The target is the OmpA-like domain of BMEII0036, a putative outer membrane lipoprotein of the type IV secretion system of Brucella melitensis biotype 1.

Target sequence: WPARPPKQTVNVYFPQDVTVFRPTSAQINQLHTLLWPVPKHINVRGLTDNSCPPPGDTQVARVRALAIYNWLINQGVPASRITISYAPVKDYASNAPLSPGRVLNRRVDIEILRK

Starting antibody Fv, with each chain numbered sequentially: VH: QVQLVQSGAEVKKPGASVKVSCKASGYNFAKHRTHWVRQAPGQGLEWMGYIVPFADLIKYNEKFKGKATMTSDTSASTAYMELSSLRSDDTAVYYCARARDFDNNYLAYWGQGTTVTVSS VL: DIVMTQSPSTLSASVGDRVTITCKASQSISSYLAWYQQKPGKAPKLLISDASKLQSGVPSRFSGSGSGTEFTLTISSLQPDDFATYFCQQTLTDRGTFGQGTKLEIK

Backbone model:
Amino acid sequence: WPARPPKQTVNVYFPQDVTVFRPTSAQINQLHTLLWPVPKHINVRGLTDNSCPPPGDTQVARVRALAIYNWLINQGVPASRITISYAPVKDYASNAPLSPGRVLNRRVDIEILRK
Amino acid sequence: QVQLVQSGAEVKKPGASVKVSCKASGYNFAKHRTHWVRQAPGQGLEWMGYIVPFADLIKYNEKFKGKATMTSDTSASTAYMELSSLRSDDTAVYYCARARDFDNNYLAYWGQGTTVTVSS
Amino acid sequence: DIVMTQSPSTLSASVGDRVTITCKASQSISSYLAWYQQKPGKAPKLLISDASKLQSGVPSRFSGSGSGTEFTLTISSLQPDDFATYFCQQTLTDRGTFGQGTKLEIK
């Protein structure tokens, strides 16, 4: 029987000036398969641009993470299994191959833990 | 059931301040944004800003920076908006509002409005 | 900021008429547009989200269409309860800018 990985991460990217979570059908299908059966824990982690010093960047990251949290609650995930956090870009420096870290860090990481 | 109940009408003199309240019920107040919308007599709707208590985020329409101060009391599930240095052109109905679910930008739930009248 | 322009500003019509209200955005907002109805002394009521999604409890004579920069609200057969002011709102960004309103009056 196939083993599930102990940790899986889904990256959700946000356009500039947008804090609303607007998943595509593909993203919904991906998340639905990962949320069934309900994971042991989910870390919802908001990130910011690695080069952006504006005072509101961490608050925006919190709101983006909160949007994902509220969506997960609506899908039936118990609140006791979800932790919301945010971090300065330095702790979550971009690891994406597509562009400099600024764009890739306007995201929320949904880290699904099965163990 | 989501409800937003605002404080009563206020009559103020120029130069005074006023604090409008918006008491929320039926949901987790701290984890949702509360919007404020102004409507001057005979005029349209103007978005003033929002507050998200969990995130310590307050976003103002630039037009109202320095005029409006938004705060909240999460233990009372209440949002507040204070208007300072009132002038006659601050006379308006002030609404609080919330999005339906997680769309956040569609204002499905509205308070009844608070009329603030500024006259000498 | 995204500017929302409604037309007409005032519309006179009779019960039974079909009416159309137009809303233009200064830049593309995809389908992220809401329509509201407001009667005197009352808070606005959300009628339509996502340009065309009718809200629960809203009569089926109301419909919305459009994408990009041009949007319409249509009332297929006016009823006495429909005489009100109508607002569009862009919902693409967090700032949620409203159009200036269209007052629908009885002829």

Every gain, loss and tie described here, like every structure, is a computed estimate rather than a measurement.

## Heavy-chain positions 33 and 54

Heavy-chain Arg33 hydrogen-bonds to target Thr19, while heavy-chain Phe54 rests against target Leu66 and Ile84. What happens on changing Arg33 to Tyr and Phe54 to Leu?

The predicted effect is neutral, so the starting design remains the baseline. Tyr33 keeps the hydrogen bond and reaches target Val63, while the smaller Leu54 holds Leu66 but loses Ile84. Gains and losses may cancel.

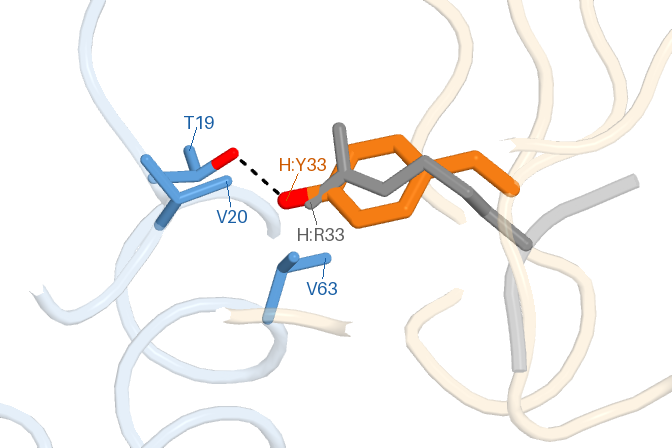
Heavy-chain Arg33 (gray) to Tyr (orange), with target Thr19, Val20 and Val63 in blue. The close-ups each come from a single predicted structure, whose polar contacts are dashed; a bond that most other predictions lack is treated as absent in the text.

## Heavy-chain position 31

Heavy-chain Lys31 lies against target Leu66 and Tyr69, and its backbone hydrogen-bonds to target Asn70. Does changing Lys31 to Leu matter?

The mutant ties in the prediction and is set aside. Leucine keeps Leu66 and the backbone bond but gives up Tyr69, suggesting that neither that contact nor the lysine's charge is essential.

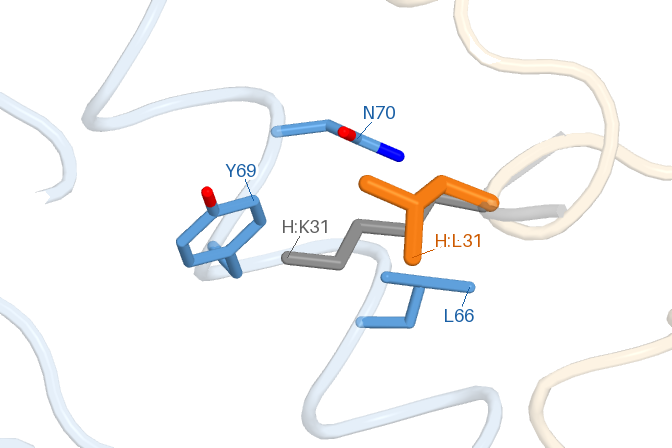
Heavy-chain Lys31 to Leu, beside target Leu66, Tyr69 and Asn70.

## Heavy-chain position 33 alone

What does heavy-chain Arg33 to Tyr do by itself, given the arginine's hydrogen bond to target Thr19?

Predicted binding is about the same, and Arg33 stays. Tyrosine again bonds to Thr19 and meets target Val63, while heavy-chain Phe54 and Ala55 lose some packing. Either side chain seems able to partner the threonine.

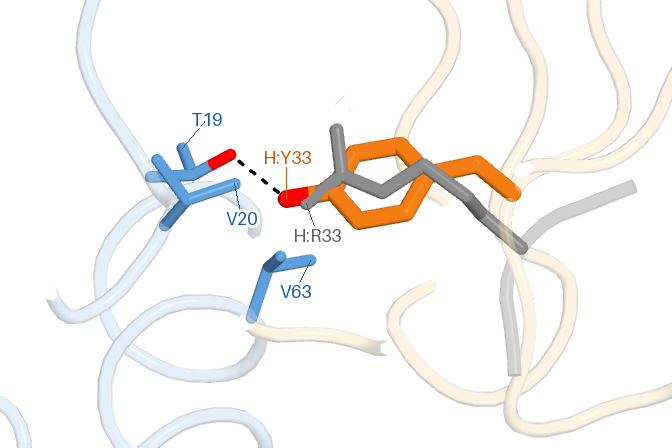
Heavy-chain Arg33 to Tyr, with target Thr19, Val20 and Val63.

## Heavy-chain positions 52 and 102

Heavy-chain Val52 touches target Val63, and heavy-chain Phe102 lies along the same helix at target Asn70, Trp71 and Asn74. How does Val52 to Leu fare together with Phe102 to Val?

This pair is predicted to impair binding and is dropped. The modelled complex is too uncertain for its contacts to be read. Losing a broad aromatic ring could be responsible, but so could crowding from the larger leucine.

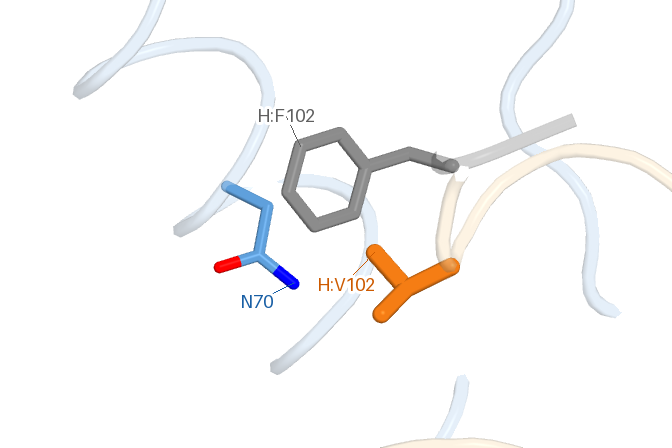
Heavy-chain Phe102 to Val near target Asn70, with the old binder overlaid on the new pose.

## Heavy-chain position 105

Heavy-chain Asn105, in CDR-H3, only grazes target Val20 and Arg22. What comes of lengthening Asn105 to Gln?

Little changes in the prediction, so the baseline stands. Glutamine settles against Val20, but a polar side chain may gain little from meeting this nonpolar one.

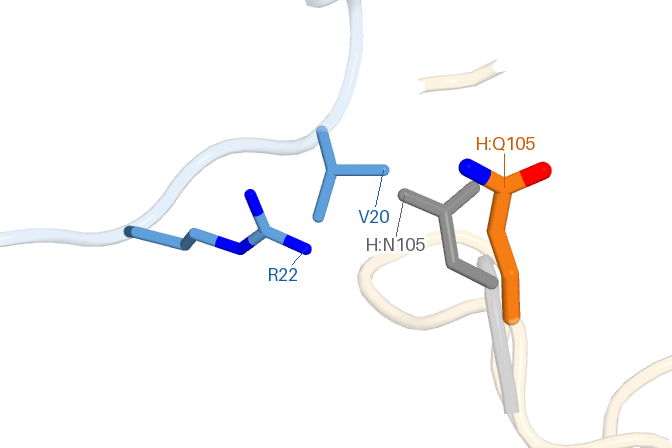
Heavy-chain Asn105 to Gln, beside target Val20 and Arg22.

## Heavy-chain position 104

Next door, heavy-chain Asn104 makes only glancing contact with target Val20. What if Asn104 to Glu puts a negative charge here?

The predicted effect is positive, and Glu104 enters the baseline. The contacts do not explain why: glutamate still only brushes Val20, and heavy-chain Phe54 loses touch with target Ile84.

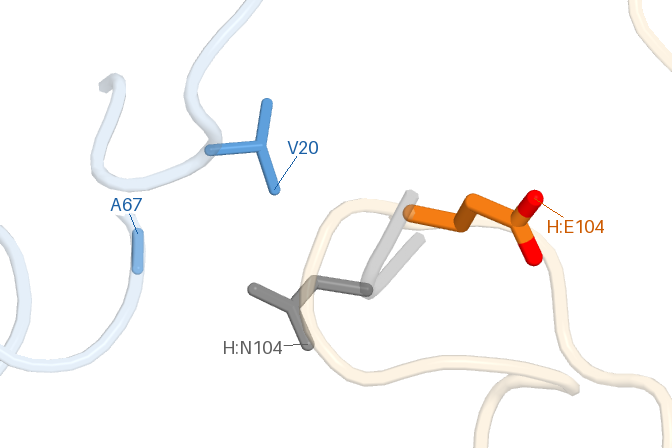
Heavy-chain Asn104 to Glu, with target Val20 and Ala67.

## Heavy-chain 104 and light-chain 92

Heavy-chain Glu104 skims target Val20, and the backbone of light-chain Leu92 hydrogen-bonds to target Arg22. What follows from returning Glu104 to Asn while changing Leu92 to Tyr?

The mutant draws level in the prediction, and the baseline keeps Glu104 and Leu92. Asn104 remains peripheral, while Tyr92 preserves the backbone bond and leans on target Pro15. That contact might offset the reversal, though this pair cannot establish it.

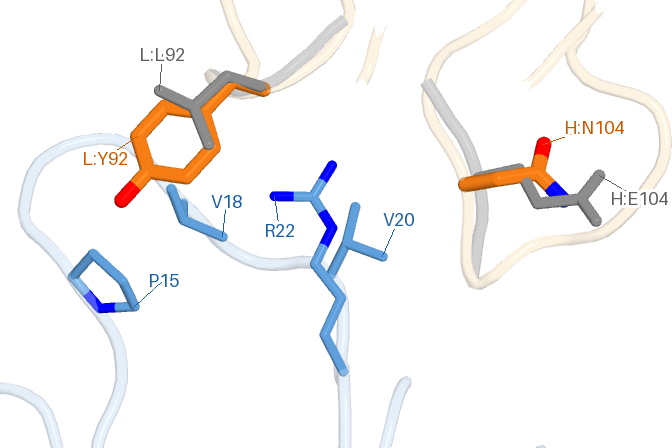
Light-chain Leu92 to Tyr and heavy-chain Glu104 to Asn, with target Pro15, Val18, Val20 and Arg22.

## A ring at light-chain position 94

Light-chain Asp94, in CDR-L3, nestles against the target loop from Asp17 to Thr19. It bonds backbone to backbone with Asp17 and hydrogen-bonds to both the backbone and side chain of Thr19. How does Asp94 to Tyr compare?

It comes out behind in the prediction, so Asp94 stays. Tyrosine finds no stable contact, heavy-chain Arg33 loses its bonds to target Thr19, and heavy-chain Val52 leaves target Val63. The ring probably cannot reproduce the small acid's polar fit.

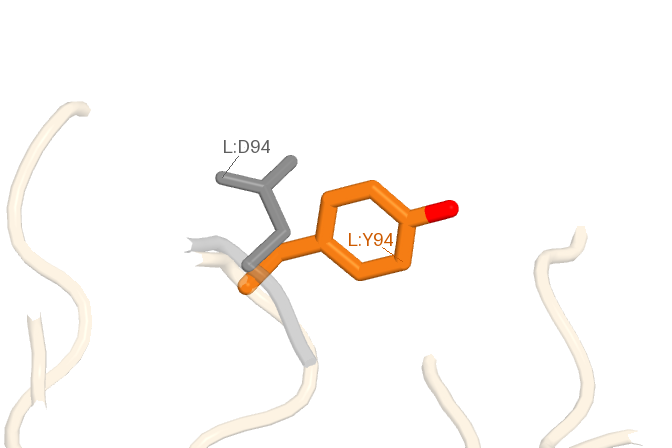
Light-chain Asp94 to Tyr, with the old binder overlaid on the new pose and no target residue near enough to draw.

## A charge at light-chain position 92

Light-chain Leu92 holds target Arg22 through its backbone. What is the effect of Leu92 to Asp, which offers the arginine an opposite charge?

Predicted binding hardly moves, and leucine is retained. Aspartate keeps the backbone bond and adds a salt bridge to Arg22. The attraction may only repay the cost of stripping water from both charges.

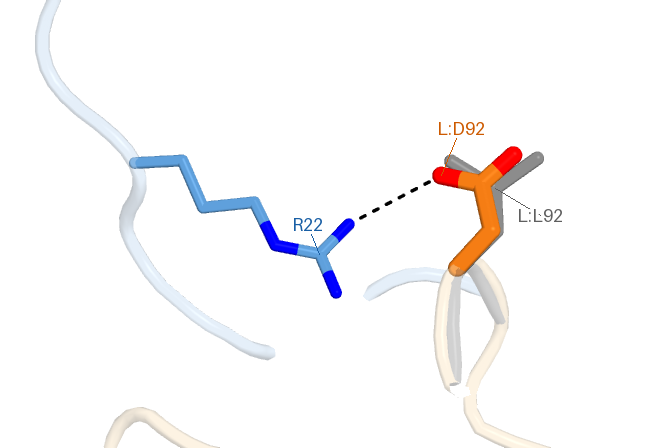
Light-chain Leu92 to Asp, beside target Arg22.

## Heavy-chain positions 31 and 59

In the current baseline, heavy-chain Lys31 touches target Leu66, and heavy-chain Lys59 scarcely reaches target Asp17 and Val60. What about Lys31 to Trp with Lys59 to Tyr?

The predicted effect is neutral, and neither is kept. Trp31 covers target Leu66 and Tyr69, and Tyr59 hydrogen-bonds to Asp17. Taken with the earlier leucine, this suggests that position 31 tolerates varied side chains.

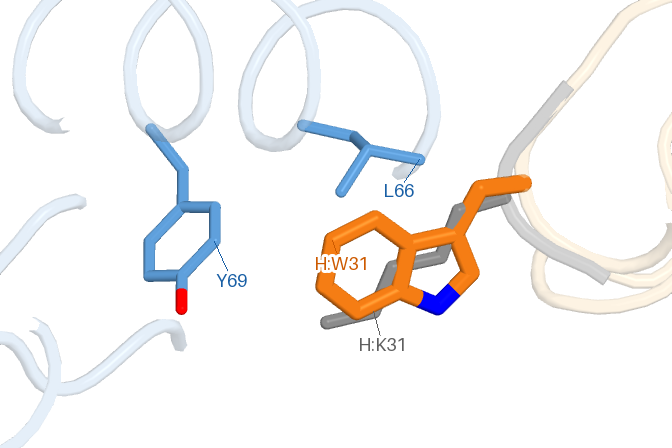
Heavy-chain Lys31 to Trp, with target Leu66 and Tyr69.

## Light-chain positions 32 and 92

Target Arg22 rests against light-chain Tyr32 and bonds to the backbone of light-chain Leu92. How does it respond to Tyr32 to Gln plus Leu92 to Tyr?

The prediction is a tie, leaving the baseline unchanged. Gln32 both touches and hydrogen-bonds to Arg22, and Tyr92 maintains the backbone bond. A polar contact may be standing in for the lost ring.

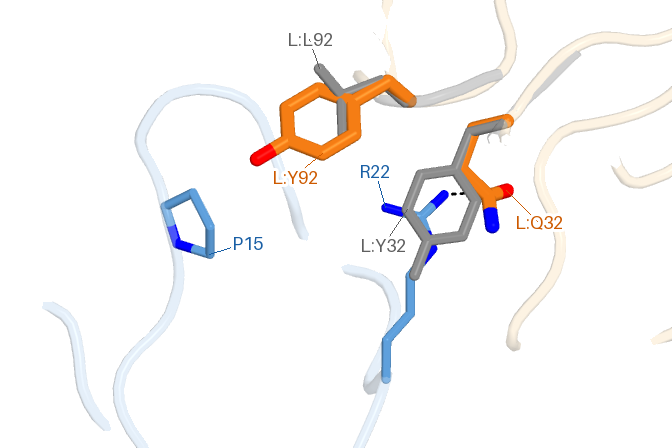
Light-chain Leu92 to Tyr and Tyr32 to Gln, with target Pro15 and Arg22.

## An amide at light-chain position 94

Light-chain Asp94 sits against target Asp17, Val18 and Thr19. What happens with Asp94 to Asn, which keeps the shape but removes the charge?

The predicted effect is strongly negative, and the substitution is rejected. Asparagine has no lasting hold on the target, and heavy-chain Arg33 and Val52 again lose their partners. Since both a similar-sized amide and a large ring fall behind, bulk alone is an unlikely cause. The carboxylate itself, a charged hydrogen-bond acceptor, appears to matter.

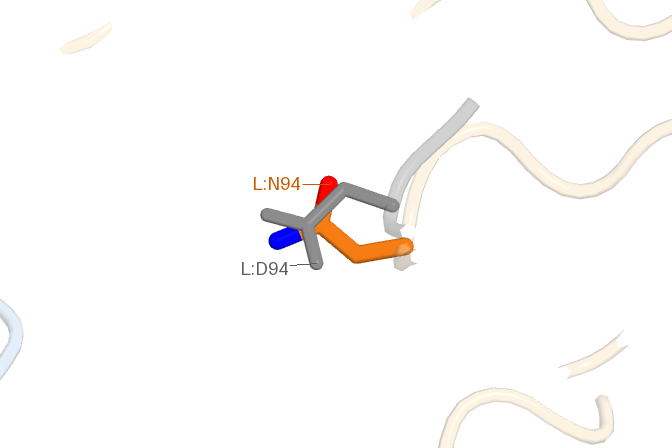
Light-chain Asp94 to Asn, with the old binder overlaid on the new pose and no target residue within drawing range.

## Heavy-chain 103 and light-chain 29

Heavy-chain Asp103 just brushes target Val20 and Phe21, while light-chain Ile29 has no consistent target contact. Where do Asp103 to Asn and Ile29 to Val lead?

Together they are predicted to improve binding greatly, and both join the baseline. Asn103 fits against target Phe21 and Ala67 and hydrogen-bonds to their backbones, bridging loop and helix. Heavy-chain Asp101 gains a hydrogen bond to target Asn74, while Val29 stays out of contact.

Unlike a carboxylate, an amide can donate hydrogen bonds to backbone carbonyls. That offers a plausible explanation, but neither substitution is tested alone.

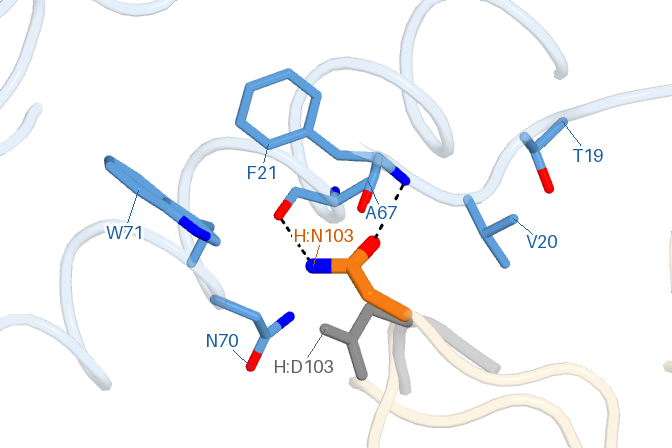
Heavy-chain Asp103 to Asn, among target Thr19, Val20, Phe21, Ala67, Asn70 and Trp71.

## Heavy-chain position 57

Heavy-chain Leu57, in CDR-H2, lies on the target helix at Gln59, Val60 and Val63. Does Leu57 to Tyr make a difference?

The mutant comes out even in the prediction and is not adopted. Tyrosine covers the same residues. Heavy-chain Tyr50 gains a hydrogen bond to target Thr19 and heavy-chain Lys59 a salt bridge to target Asp17, but heavy-chain Asp56 loses its bridge to target Arg62, perhaps an even trade.

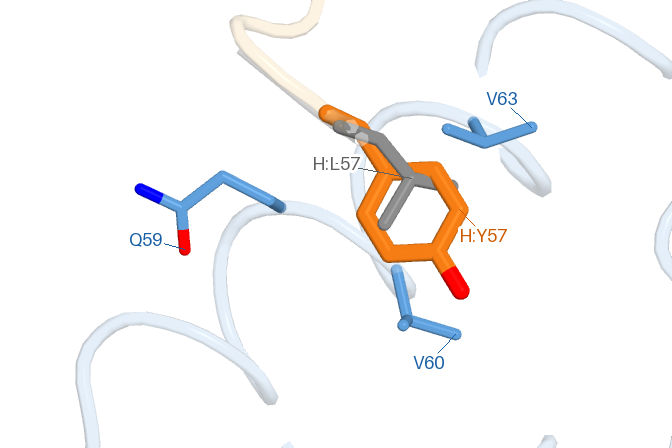
Heavy-chain Leu57 to Tyr, with target Gly56, Gln59, Val60 and Val63.

## Heavy-chain positions 52 and 56

Heavy-chain Val52 meets target Val63, and heavy-chain Asp56 forms a salt bridge with target Arg62. What results from Val52 to Met with Asp56 to Leu?

Predicted binding holds steady, as does the baseline. Met52 spans target Val63 and Leu66, but Leu56 forfeits the salt bridge and other heavy-chain residues lose helix contacts. The packing seems mostly to be redistributed.

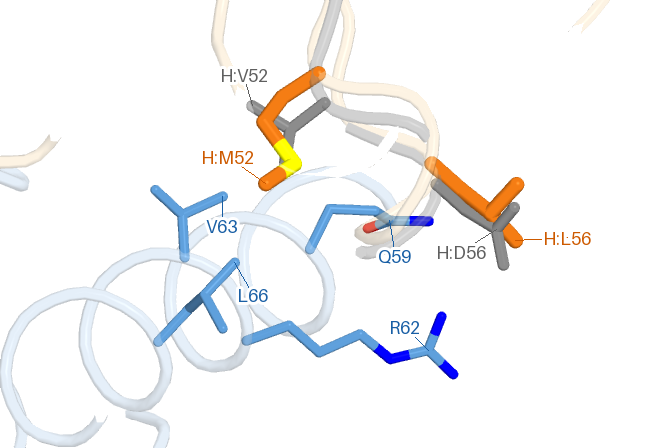
Heavy-chain Val52 to Met and Asp56 to Leu, with target Gln59, Arg62, Val63 and Leu66.

## A ring at light-chain position 92

Light-chain Leu92 still offers its backbone to target Arg22. What does Leu92 to Tyr do on its own?

Its predicted effect is negligible, so Leu92 remains. The backbone bond persists with leucine, aspartate or tyrosine, which probably explains the tolerance here.

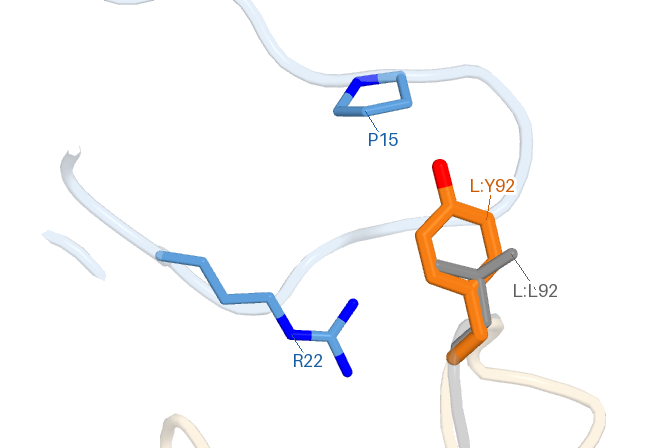
Light-chain Leu92 to Tyr, beside target Pro15 and Arg22.

## Heavy-chain positions 57 and 105

Heavy-chain Leu57 covers target Gln59, Val60 and Val63, while heavy-chain Asn105 hardly reaches target Val20 and Arg22. How does Leu57 to Tyr fare alongside Asn105 to Leu?

The mutant comes out slightly ahead in the prediction, and both substitutions are kept. Tyr57 covers the same patch, and Leu105 rests on Val20. The bonds from heavy-chain Tyr50 and Lys59 reappear, this time with the heavy-chain Asp56 salt bridge intact. Because Tyr57 alone is neutral, Leu105 probably tips the balance, at least in this pairing. Glutamine also reaches Val20 without benefit, so a nonpolar partner may be what counts.

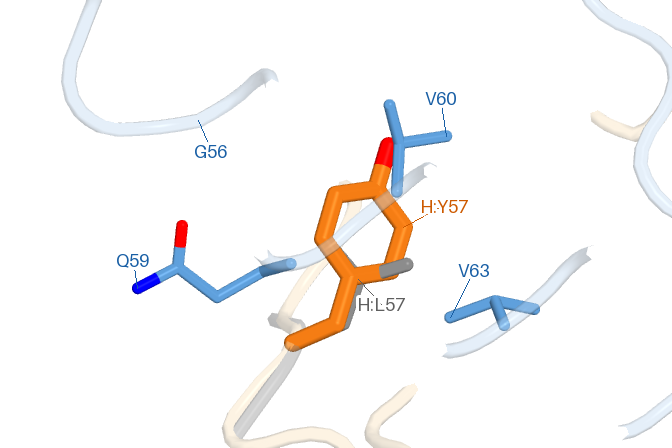
Heavy-chain Leu57 to Tyr, beside target Gly56, Gln59, Val60 and Val63.

## What the target wants

That mutant is the best design overall, far ahead of the start in predicted binding, and its modelled interface is a confident one. It carries heavy-chain Tyr57, Asn103, Glu104 and Leu105, plus light-chain Val29.

Its sequence: VH: QVQLVQSGAEVKKPGASVKVSCKASGYNFAKHRTHWVRQAPGQGLEWMGYIVPFADYIKYNEKFKGKATMTSDTSASTAYMELSSLRSDDTAVYYCARARDFNELYLAYWGQGTTVTVSS VL: DIVMTQSPSTLSASVGDRVTITCKASQSVSSYLAWYQQKPGKAPKLLISDASKLQSGVPSRFSGSGSGTEFTLTISSLQPDDFATYFCQQTLTDRGTFGQGTKLEIK

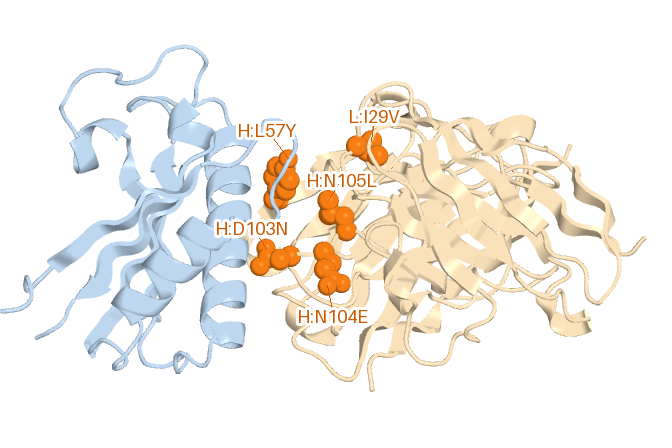
The final complex, with the target in pale blue, the binder in pale orange and side chains that differ from the start as orange spheres.

The predictions favor a binder that grips both the target loop from Asp17 to Arg22 and the neighboring helix. On the loop, the clearest preference is for aspartate at light-chain 94, supported by a hydrogen-bonding side chain at heavy-chain 33 facing target Thr19. Between loop and helix, they favor a neutral amide at heavy-chain 103, although its advantage is seen only together with light-chain Val29. Glutamate is preferred at heavy-chain 104 for unclear reasons, and leucine at 105 adds a little alongside Tyr57.

Along the helix, nonpolar or aromatic side chains at heavy-chain 52, 54, 57 and 102 cover the patch around target Val63 and Leu66. Heavy-chain 31 and light-chain 92 accept varied residues, and extra contacts there bring no clear predicted gain. The predictions argue against combining leucine at heavy-chain 52 with valine at 102 and, above all, against giving up the carboxylate of light-chain Asp94.